Side-chain substitutions in a minibinder against a YebB family enzyme

The target was a YebB family permuted papain-like enzyme from Pseudomonadota.

Target sequence: MQLQDGDLIFLSIPNPLYRRVAAATGSRASHMGIAFYDEQQGWLVAESTFPVAKYTPLACYLARTDNGWVTVRRCLNPLTPQDIQALRRECDKQMGRFYHLGFRYESKRLFCSKLVYDAFANALAIEIGKLETFAELLHKQPNTQLWFWRLWFFGRIPWQRVTVSPASQMLCEKLTTVYESESTG

Starting minibinder, 88 residues: HRKLTKDEKEEFKNVKKFLENDEDDEEDERAFKKFLKIAAKVLKKGLDSAKDALKTFKSKISGYSPIDKGFALVLFDLILSLLKALNQ

Modelled complex:
């Protein structure tokens, strides 16, 4: 795996919530972050995770994925050093923000795909992924077990809530896949 | 009892800040925090094992519907791994 600054590193985290996120969006990816090389600490991943957004050392980040499943995606249009610096500054501004367990895009709180979406949009005016309502997202997966999401939202799924999923970023045409782990499952 | 690493202490501090933050304006986020605060109180009572913590939590939600109980247990598990080290 040969990383570059600004690479998106997708994981499949094996807990009950993230497994349901993956199933609801039709992707193995349930989590993601942005890679940056730090002169003192080596490779870091900017991520929004419970409870706060942080920079996580690459080895610690990768250790969380199920059966070593990892996908790395990169912008088709190469990022300049100025682009990388702007992207890093946007991520720095977001560190310490609380995680949003309800996945509402229109919040000051974050979640994994929103951190990435906002960082690219704000720093570079590039849209990575797609904003969708829960209705639009779950309609694409008609066999999704809605009982879990009814539980998660205390009986009422917020159908009109706008979110952004790791799956939409896995499919984003502005990215290309530069690394895939072997399927073990 | 295992000593917490520097990283684990920082994670615990951030979880406490998350649970104590009352600036959450959204109704469904307040419901999430309610269940997580219950889980934190159970762990602060000094329970000896995850099984004891789970049993105590189940009793606190005994009046919930079967669906709401299932959901509460999923949320409880999210917080338990971060707080469990504090009861060792």
């Amino acid at each position: 795996m040969q990383l570059q600054d600004g690479d998106l590193i997708f994981l499949s985290i094996p807990n009950p919530l993230y497994r349901r996120v993956a199933a609801a969006t039709g992707s193995r990816a349930s989590h993601m972050g942005i890679a940056f090389y730090d002169e003192q600490q080596g490779w870091l991943v900017a991520e929004s995770t419970f409870p706060v957004a942080k920079y996580t050392p690459l080895a610690c980040y990768l250790a969380r994925t199920d059966n070593g499943w990892v996908t790395v995606r990169r912008c088709l249009n190469p990022l300049t050093p100025q682009d990388i610096q702007a992207l890093r500054r946007e991520c720095d501004k977001q560190m310490g923000r609380f995680y949003h367990l309800g996945f509402r895009y229109e919040s000051k709180r974050l979640f994994c795909s929103k951190l990435v979406y906002d960082a690219f949009a704000n720093a570079l005016a590039i849209e990575i992924g797609k904003l969708e309502t829960f209705a639009e997202l779950l309609h694409k997966q008609p066999n999704t077990q809605l009982w879990f999401w009814r539980l998660w939202f205390f009986g009422r799924i917020p159908w009109q809530r706008v979110t952004v999923s790791p799956a939409s970023q896995m499919l984003c045409e502005k990215l290309t896949t530069v690394y895939e782990s072997e399927s073990t499952g | 009892h295992r000593k917490l690493t520097k990283d684990e202490k920082e994670e615990f501090k951030n979880v406490k800040k998350f649970l104590e933050n009352d600036e959450d304006d959204e109704e469904d986020e307040r419901a999430f925090k309610k269940f997580l605060k219950i889980a934190a109180k159970v762990l602060k009572k000094g329970l000896d094992s995850a099984k004891d913590a789970l049993k105590t939590f189940k009793s606190k939600i005994s009046g919930y519907s079967p669906i709401d109980k299932g959901f509460a247990l999923v949320l409880f598990d999210l917080i338990l791994s971060l707080l469990k080290a504090l009861n060792q």

The target site combined loop residues, including F50, P51, F98 to G102 and S107 to R109, with helical residues such as P16, L17, R64 and W152. All structures and outcomes here came from computational prediction, not measurement, and real binding may differ.

Each variant was compared with its parent sequence, the best design up to that point. Substitutions always refer to the binder. The starting design could not be placed reliably on the target, so its contacts were unknown.

1. F18Q replaced an aromatic ring in binder helix 1 with a polar amide. In this variant, predicted recognition of the target was poorer. Its placement was also uncertain, so no contact explained the decline, and the parent sequence was kept.

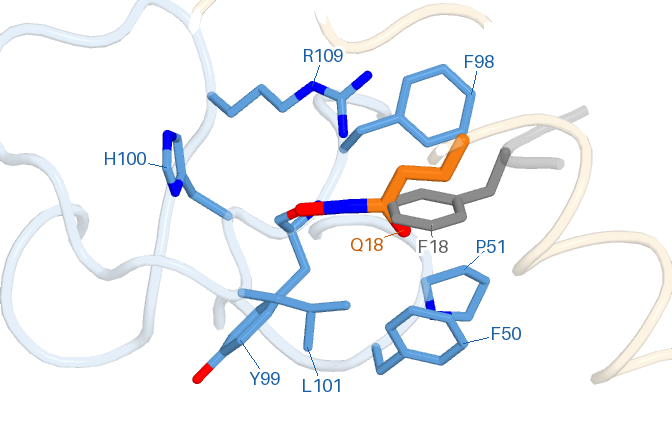
F18Q is shown with target F50, P51 and F98, with the old side chain gray, the new one orange and target residues blue. Here and below, any dashes link polar atoms that lie close in one sampled model; the text counts only contacts that most of the models share.

2. N14T in helix 1 was combined with D28E, F32D and F35V in helix 2, removing two aromatic rings. The complex was expected to form less readily, and the set was dropped. With no dependable model of either interface, the cause remained open.

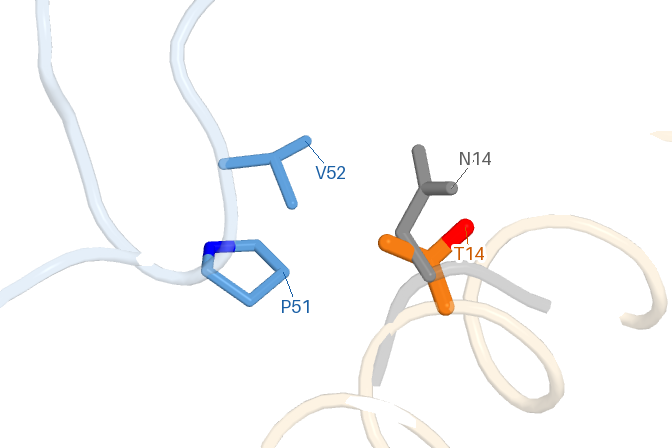
N14T is shown with target P51 and V52.

3. D28P, F32I, K33E and F35D all altered helix 2. They yielded a binder predicted to grip the target less firmly than the parent sequence, which stayed in place. Again no contacts could be assigned, although proline and aspartate may have made the helix less stable.

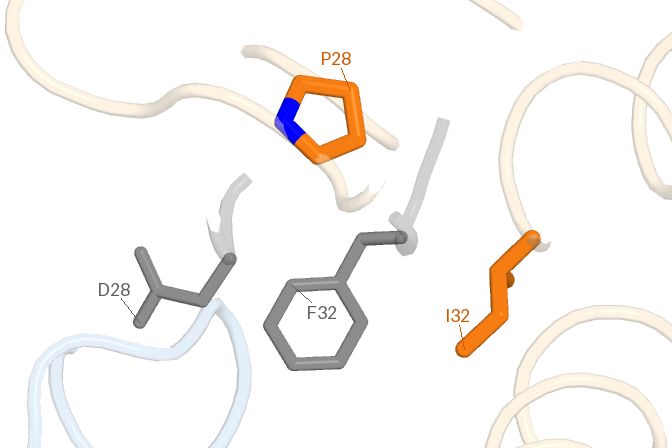
F32I and D28P are shown with the old binder laid onto the new pose and no target residue near enough to draw.

4. E11Y in helix 1 and E29F in helix 2 exchanged acids for aromatic rings, while F71I put a smaller hydrophobic residue in helix 4. Computed affinity was higher, and this variant became the parent sequence. The binder now had a defined position. Its Y11 lay against target F50 and P51, its F29 met target L101, G102, W152 and F153, and its I71 grazed target L151. Covering these largely nonpolar surfaces probably helped, though no single substitution could be credited.

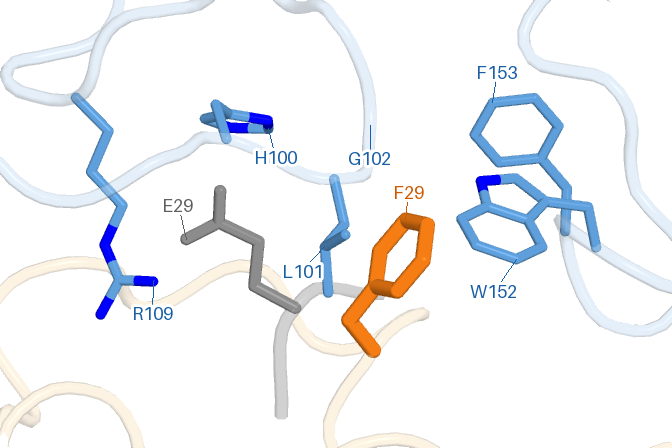
E29F is shown with target L101, G102, W152 and F153.

5. E23R and D24S changed a binder loop, and L82V changed helix 4. Binder E23 had brushed target K108, D24 had lacked a stable partner, and L82 had rested on target L17 and W152. Predicted recognition was far poorer, and the variant was discarded. It had no reliable placement. An arginine near target K108 might have been repelled, but the other substitutions could also have contributed.

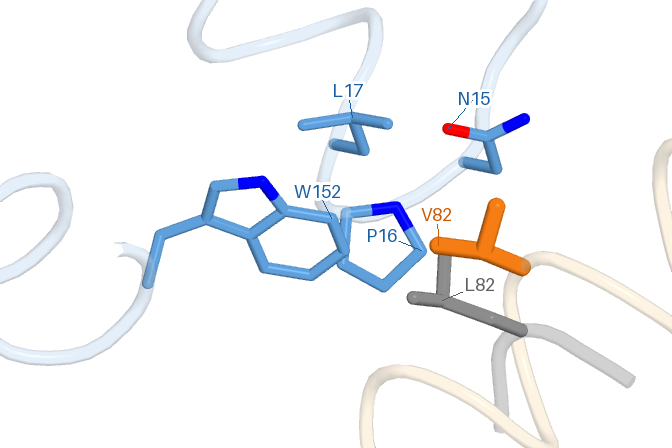
L82V is shown with target N15, P16, L17 and W152.

6. Y11I, D24N, E26Y and L83M were made together. Binder Y11 had covered target F50 and P51, loop residue E26 had hydrogen-bonded to target H100, and L83 in helix 4 had just reached target F50. The complex was predicted to form much less readily, so the parent sequence stood. No clear binding position remained, possibly because both the ring at 11 and the carboxylate at 26 were gone.

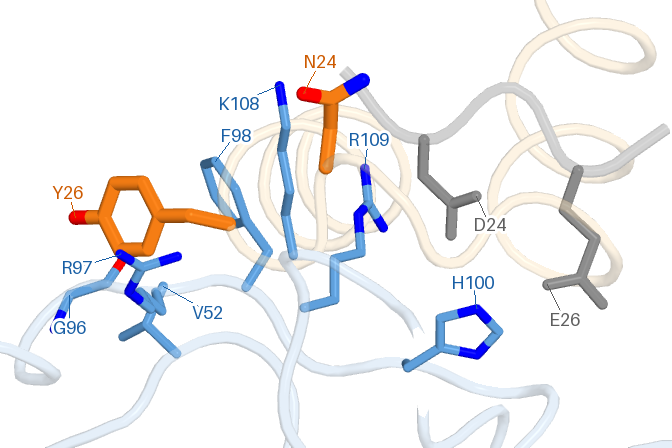
E26Y and D24N are laid onto the parent's pose, with target F98, H100, K108 and R109.

7. F18R alone replaced a binder ring that had contacted target F50, P51, F98, L101 and R109. The modelled grip was far weaker, and F18 was retained. The variant could not be positioned with confidence. A charged side chain probably suited this mostly hydrophobic patch poorly, particularly beside the positive target R109.

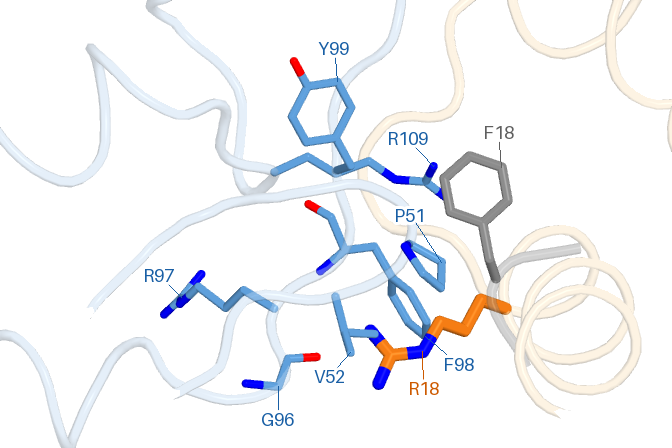
F18R is laid onto the parent's pose, with target P51, F98 and R109.

8. L78K introduced a charge in helix 4, where leucine had sat against target P16, F148 and W152. Predicted affinity was lower, and leucine stayed. The lysine found no lasting contact, and binder F18 lost target P51. Binder D24 gained a hydrogen bond to target S107 and binder F35 reached target F154, but these apparently did not repay the lost hydrophobic packing.

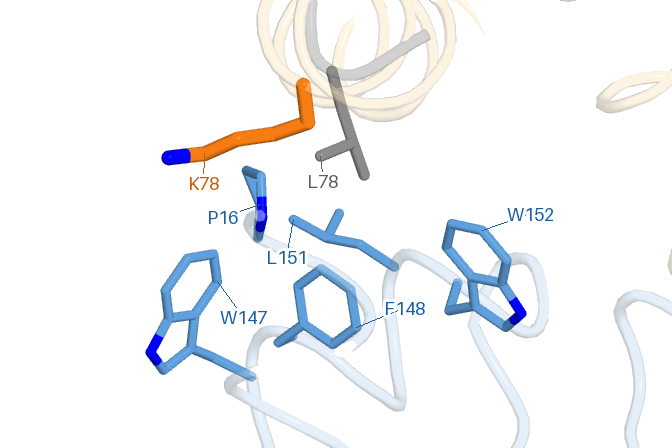
L78K is shown with target P16, F148 and W152.

9. L36V shortened a helix 2 side chain that had touched target F50. Predicted recognition was far better, and the variant became the parent sequence. Valine still touched target F50, but the binder shifted. Its Y11 gained a hydrogen bond to the target F50 backbone, its D28 reached target F154, and its F29 left target L101 and G102 for R109. Binder F18 also lost target L101. The smaller side chain may have let the whole interface settle more favorably.

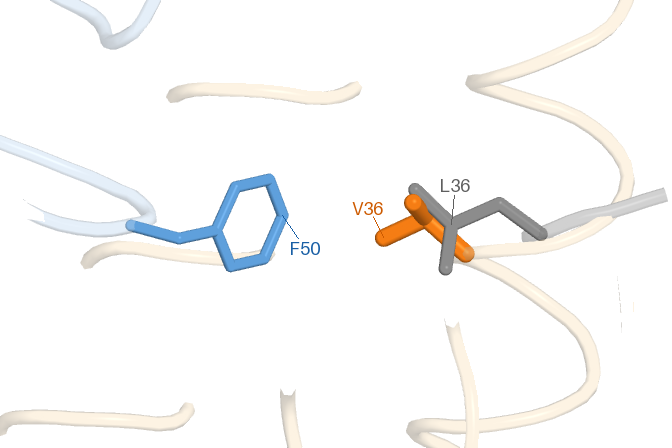
L36V is shown with target F50.

10. K17F, F18L, E23D and L78F came next. Binder K17 had leaned on target F98, and binder F18 on target F50, P51 and F98. Binder E23 had skimmed target K108 and R109, while binder L78 now lay against target N15, Y18 and F50. The complex was expected to form far less readily, and the set was rejected. Placement became uncertain. Loss of the ring at 18 was a plausible cause, given the single substitutions there, but was not isolated.

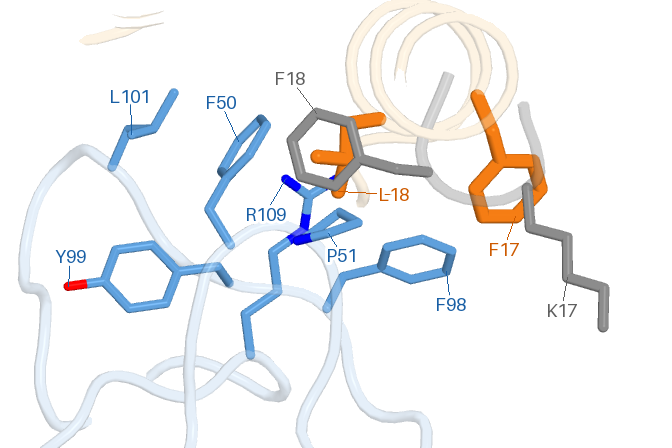
F18L and K17F are shown with target F50, P51 and F98.

11. N14M, F29Y, A31T and D68G spanned three helices. Binder N14 had contacted target V52, and binder F29 target H100 and R109. Binder A31 and, faintly, D68 had touched target F154. The resulting binder was predicted to hold much less firmly and was not kept. Its M14, Y29 and T31 preserved that packing, G68 had no steady partner, and Y29 added hydrogen bonds to target R109 and the Y99 backbone. However, the binder moved, losing the hydrogen bond from its Y11 and the packing of its F35 and I67 on target F154 and L151, respectively. These losses may have outweighed the gains, which included a salt bridge from binder D28 to target R161.

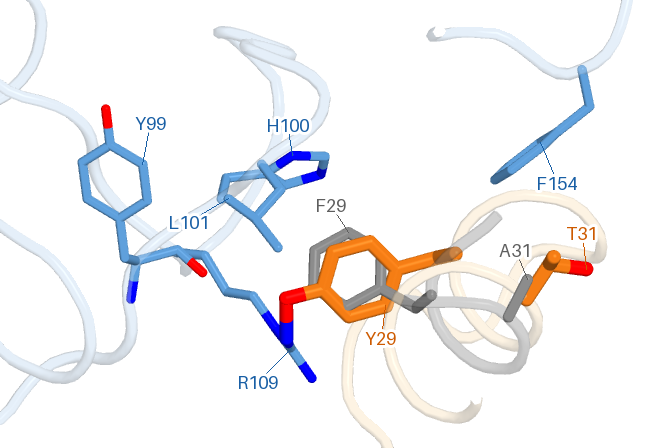
F29Y and A31T are shown with target Y99, H100, R109 and F154.

12. Y11K, K17W and F32L were combined. Binder Y11 had engaged target F50 and P51, binder K17 target F98, and binder F32 target L101, W152 and F154. Computed affinity was far lower, leaving the parent sequence unchanged. No trustworthy arrangement emerged, perhaps because two rings had been taken from hydrophobic patches at once.

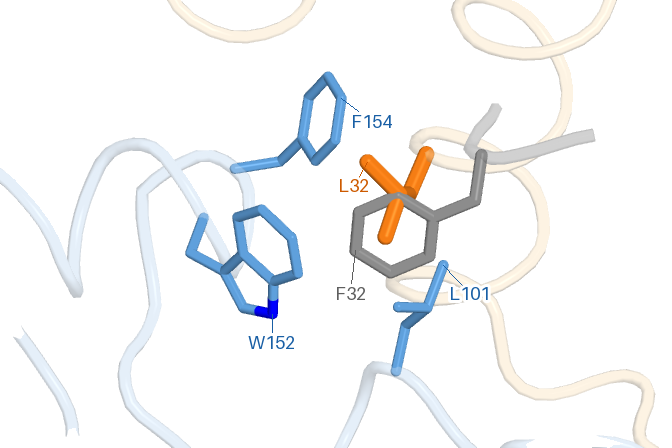
F32L is shown with target L101, W152 and F154.

13. F18N put a small amide in place of the ring resting on target F50, P51 and F98. Predicted recognition was much poorer, and F18 was again kept. The binder lost its defined position. Like glutamine and arginine, asparagine probably could not supply the broad nonpolar face of phenylalanine.

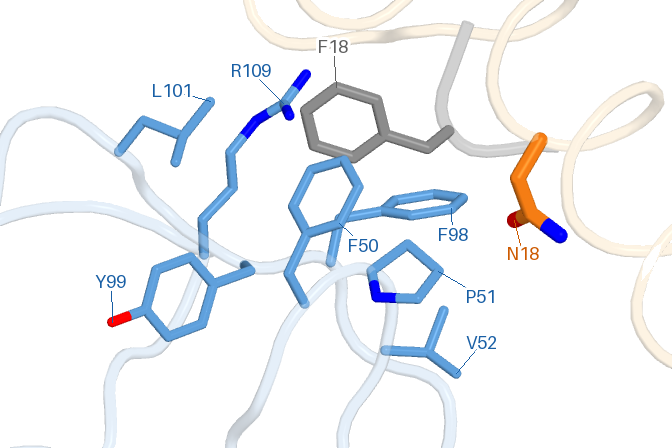
F18N is laid onto the parent's pose, with target F50, P51 and F98.

14. F29E, A31R, F32R and L82D made four nonpolar positions charged. Binder F29 had touched target H100 and R109, binder A31 target F154, binder F32 target L101, W152 and F154, and binder L82 target F50 and R64. The complex was predicted to form more readily, and this became the parent sequence. Binder E29, the starting residue restored, lay against target H100 and L101 and hydrogen-bonded to the L101 and G102 backbone. Both arginines kept their predecessors' packing, with R32 adding target F153 and a hydrogen bond to the target W152 backbone. Binder D82 formed a salt bridge with target R64. The charges probably fitted because they found polar partners or, in arginine, came with a long chain able to pack. Their individual shares were unresolved, and hydrogen bonds from binder Y11 and D77 were lost.

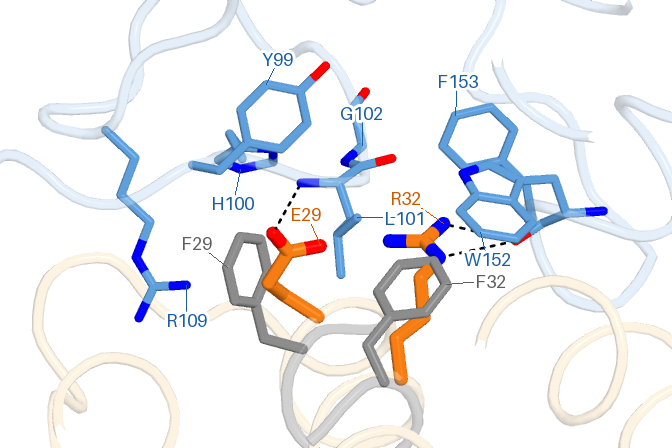
F32R and F29E are shown with target H100, L101, G102, W152 and F153.

15. E29T, V74I and L75V altered that hydrogen-bonding glutamate and two helix 4 residues. Binder V74 had contacted target P16, L17 and W152, and binder L75 target L101 and W152. The predicted grip was about as firm as before, and the parent sequence was retained. Binder T29 only grazed target H100 and R109, binder I74 met target F148 and W152, and binder V75 kept target W152. New contacts, including a backbone hydrogen bond from binder D24 to target R104, may have offset the losses.

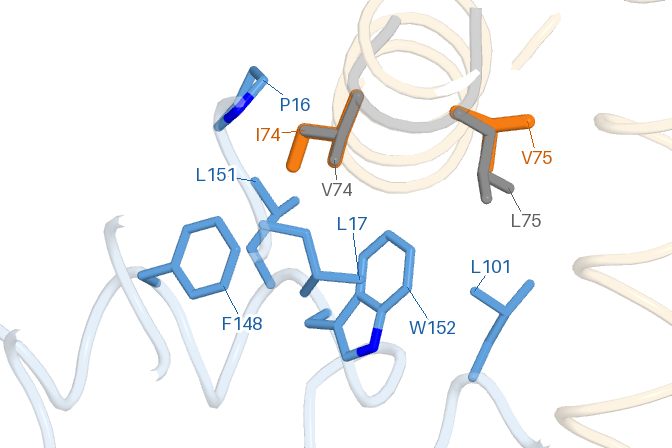
V74I and L75V are shown with target P16, L17, L101, F148 and W152.

The best design overall was variant 14, predicted to be far better than the start. It carried E11Y, A31R, F32R, L36V, F71I and L82D.

Final sequence: HRKLTKDEKEYFKNVKKFLENDEDDEEDERRRKKFVKIAAKVLKKGLDSAKDALKTFKSKISGYSPIDKGIALVLFDLILSDLKALNQ

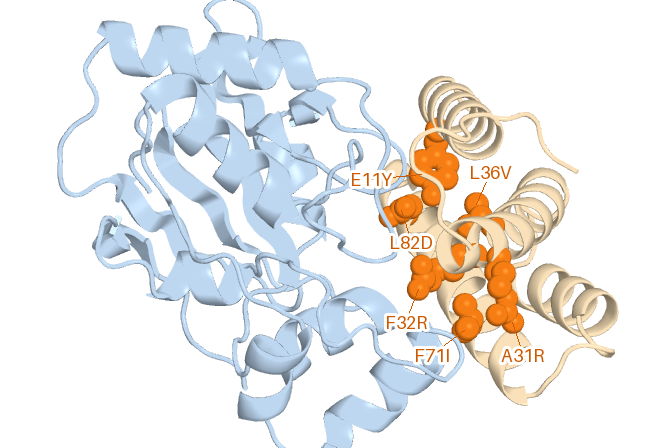
The final complex is shown with the target pale blue, the binder pale orange and side chains that differ from the start as orange spheres.

Against this target, the predictions favored hydrophobic packing supported by well-partnered polar groups. The clearest preferences were phenylalanine at binder position 18, against target F50, P51 and F98, and valine over leucine at 36, beside target F50. Leucine was favored over lysine at 78. Tyrosine at 11 was supported only by grouped substitutions, and aliphatic residues at 71, 74 and 75 covered target W152, with some apparent latitude at the last two.

Charges were favored as a set: arginines at binder positions 31 and 32 along target F154, glutamate at 29 near the target backbone, although it appeared replaceable, and aspartate at 82 opposite target R64. In the final model, the binder's acidic loop at 23 to 26 paired with target K108, R104, R109 and R161. The predictions argued against polar replacements at 18, lysine at 78 and, less certainly, stripping acids from that loop.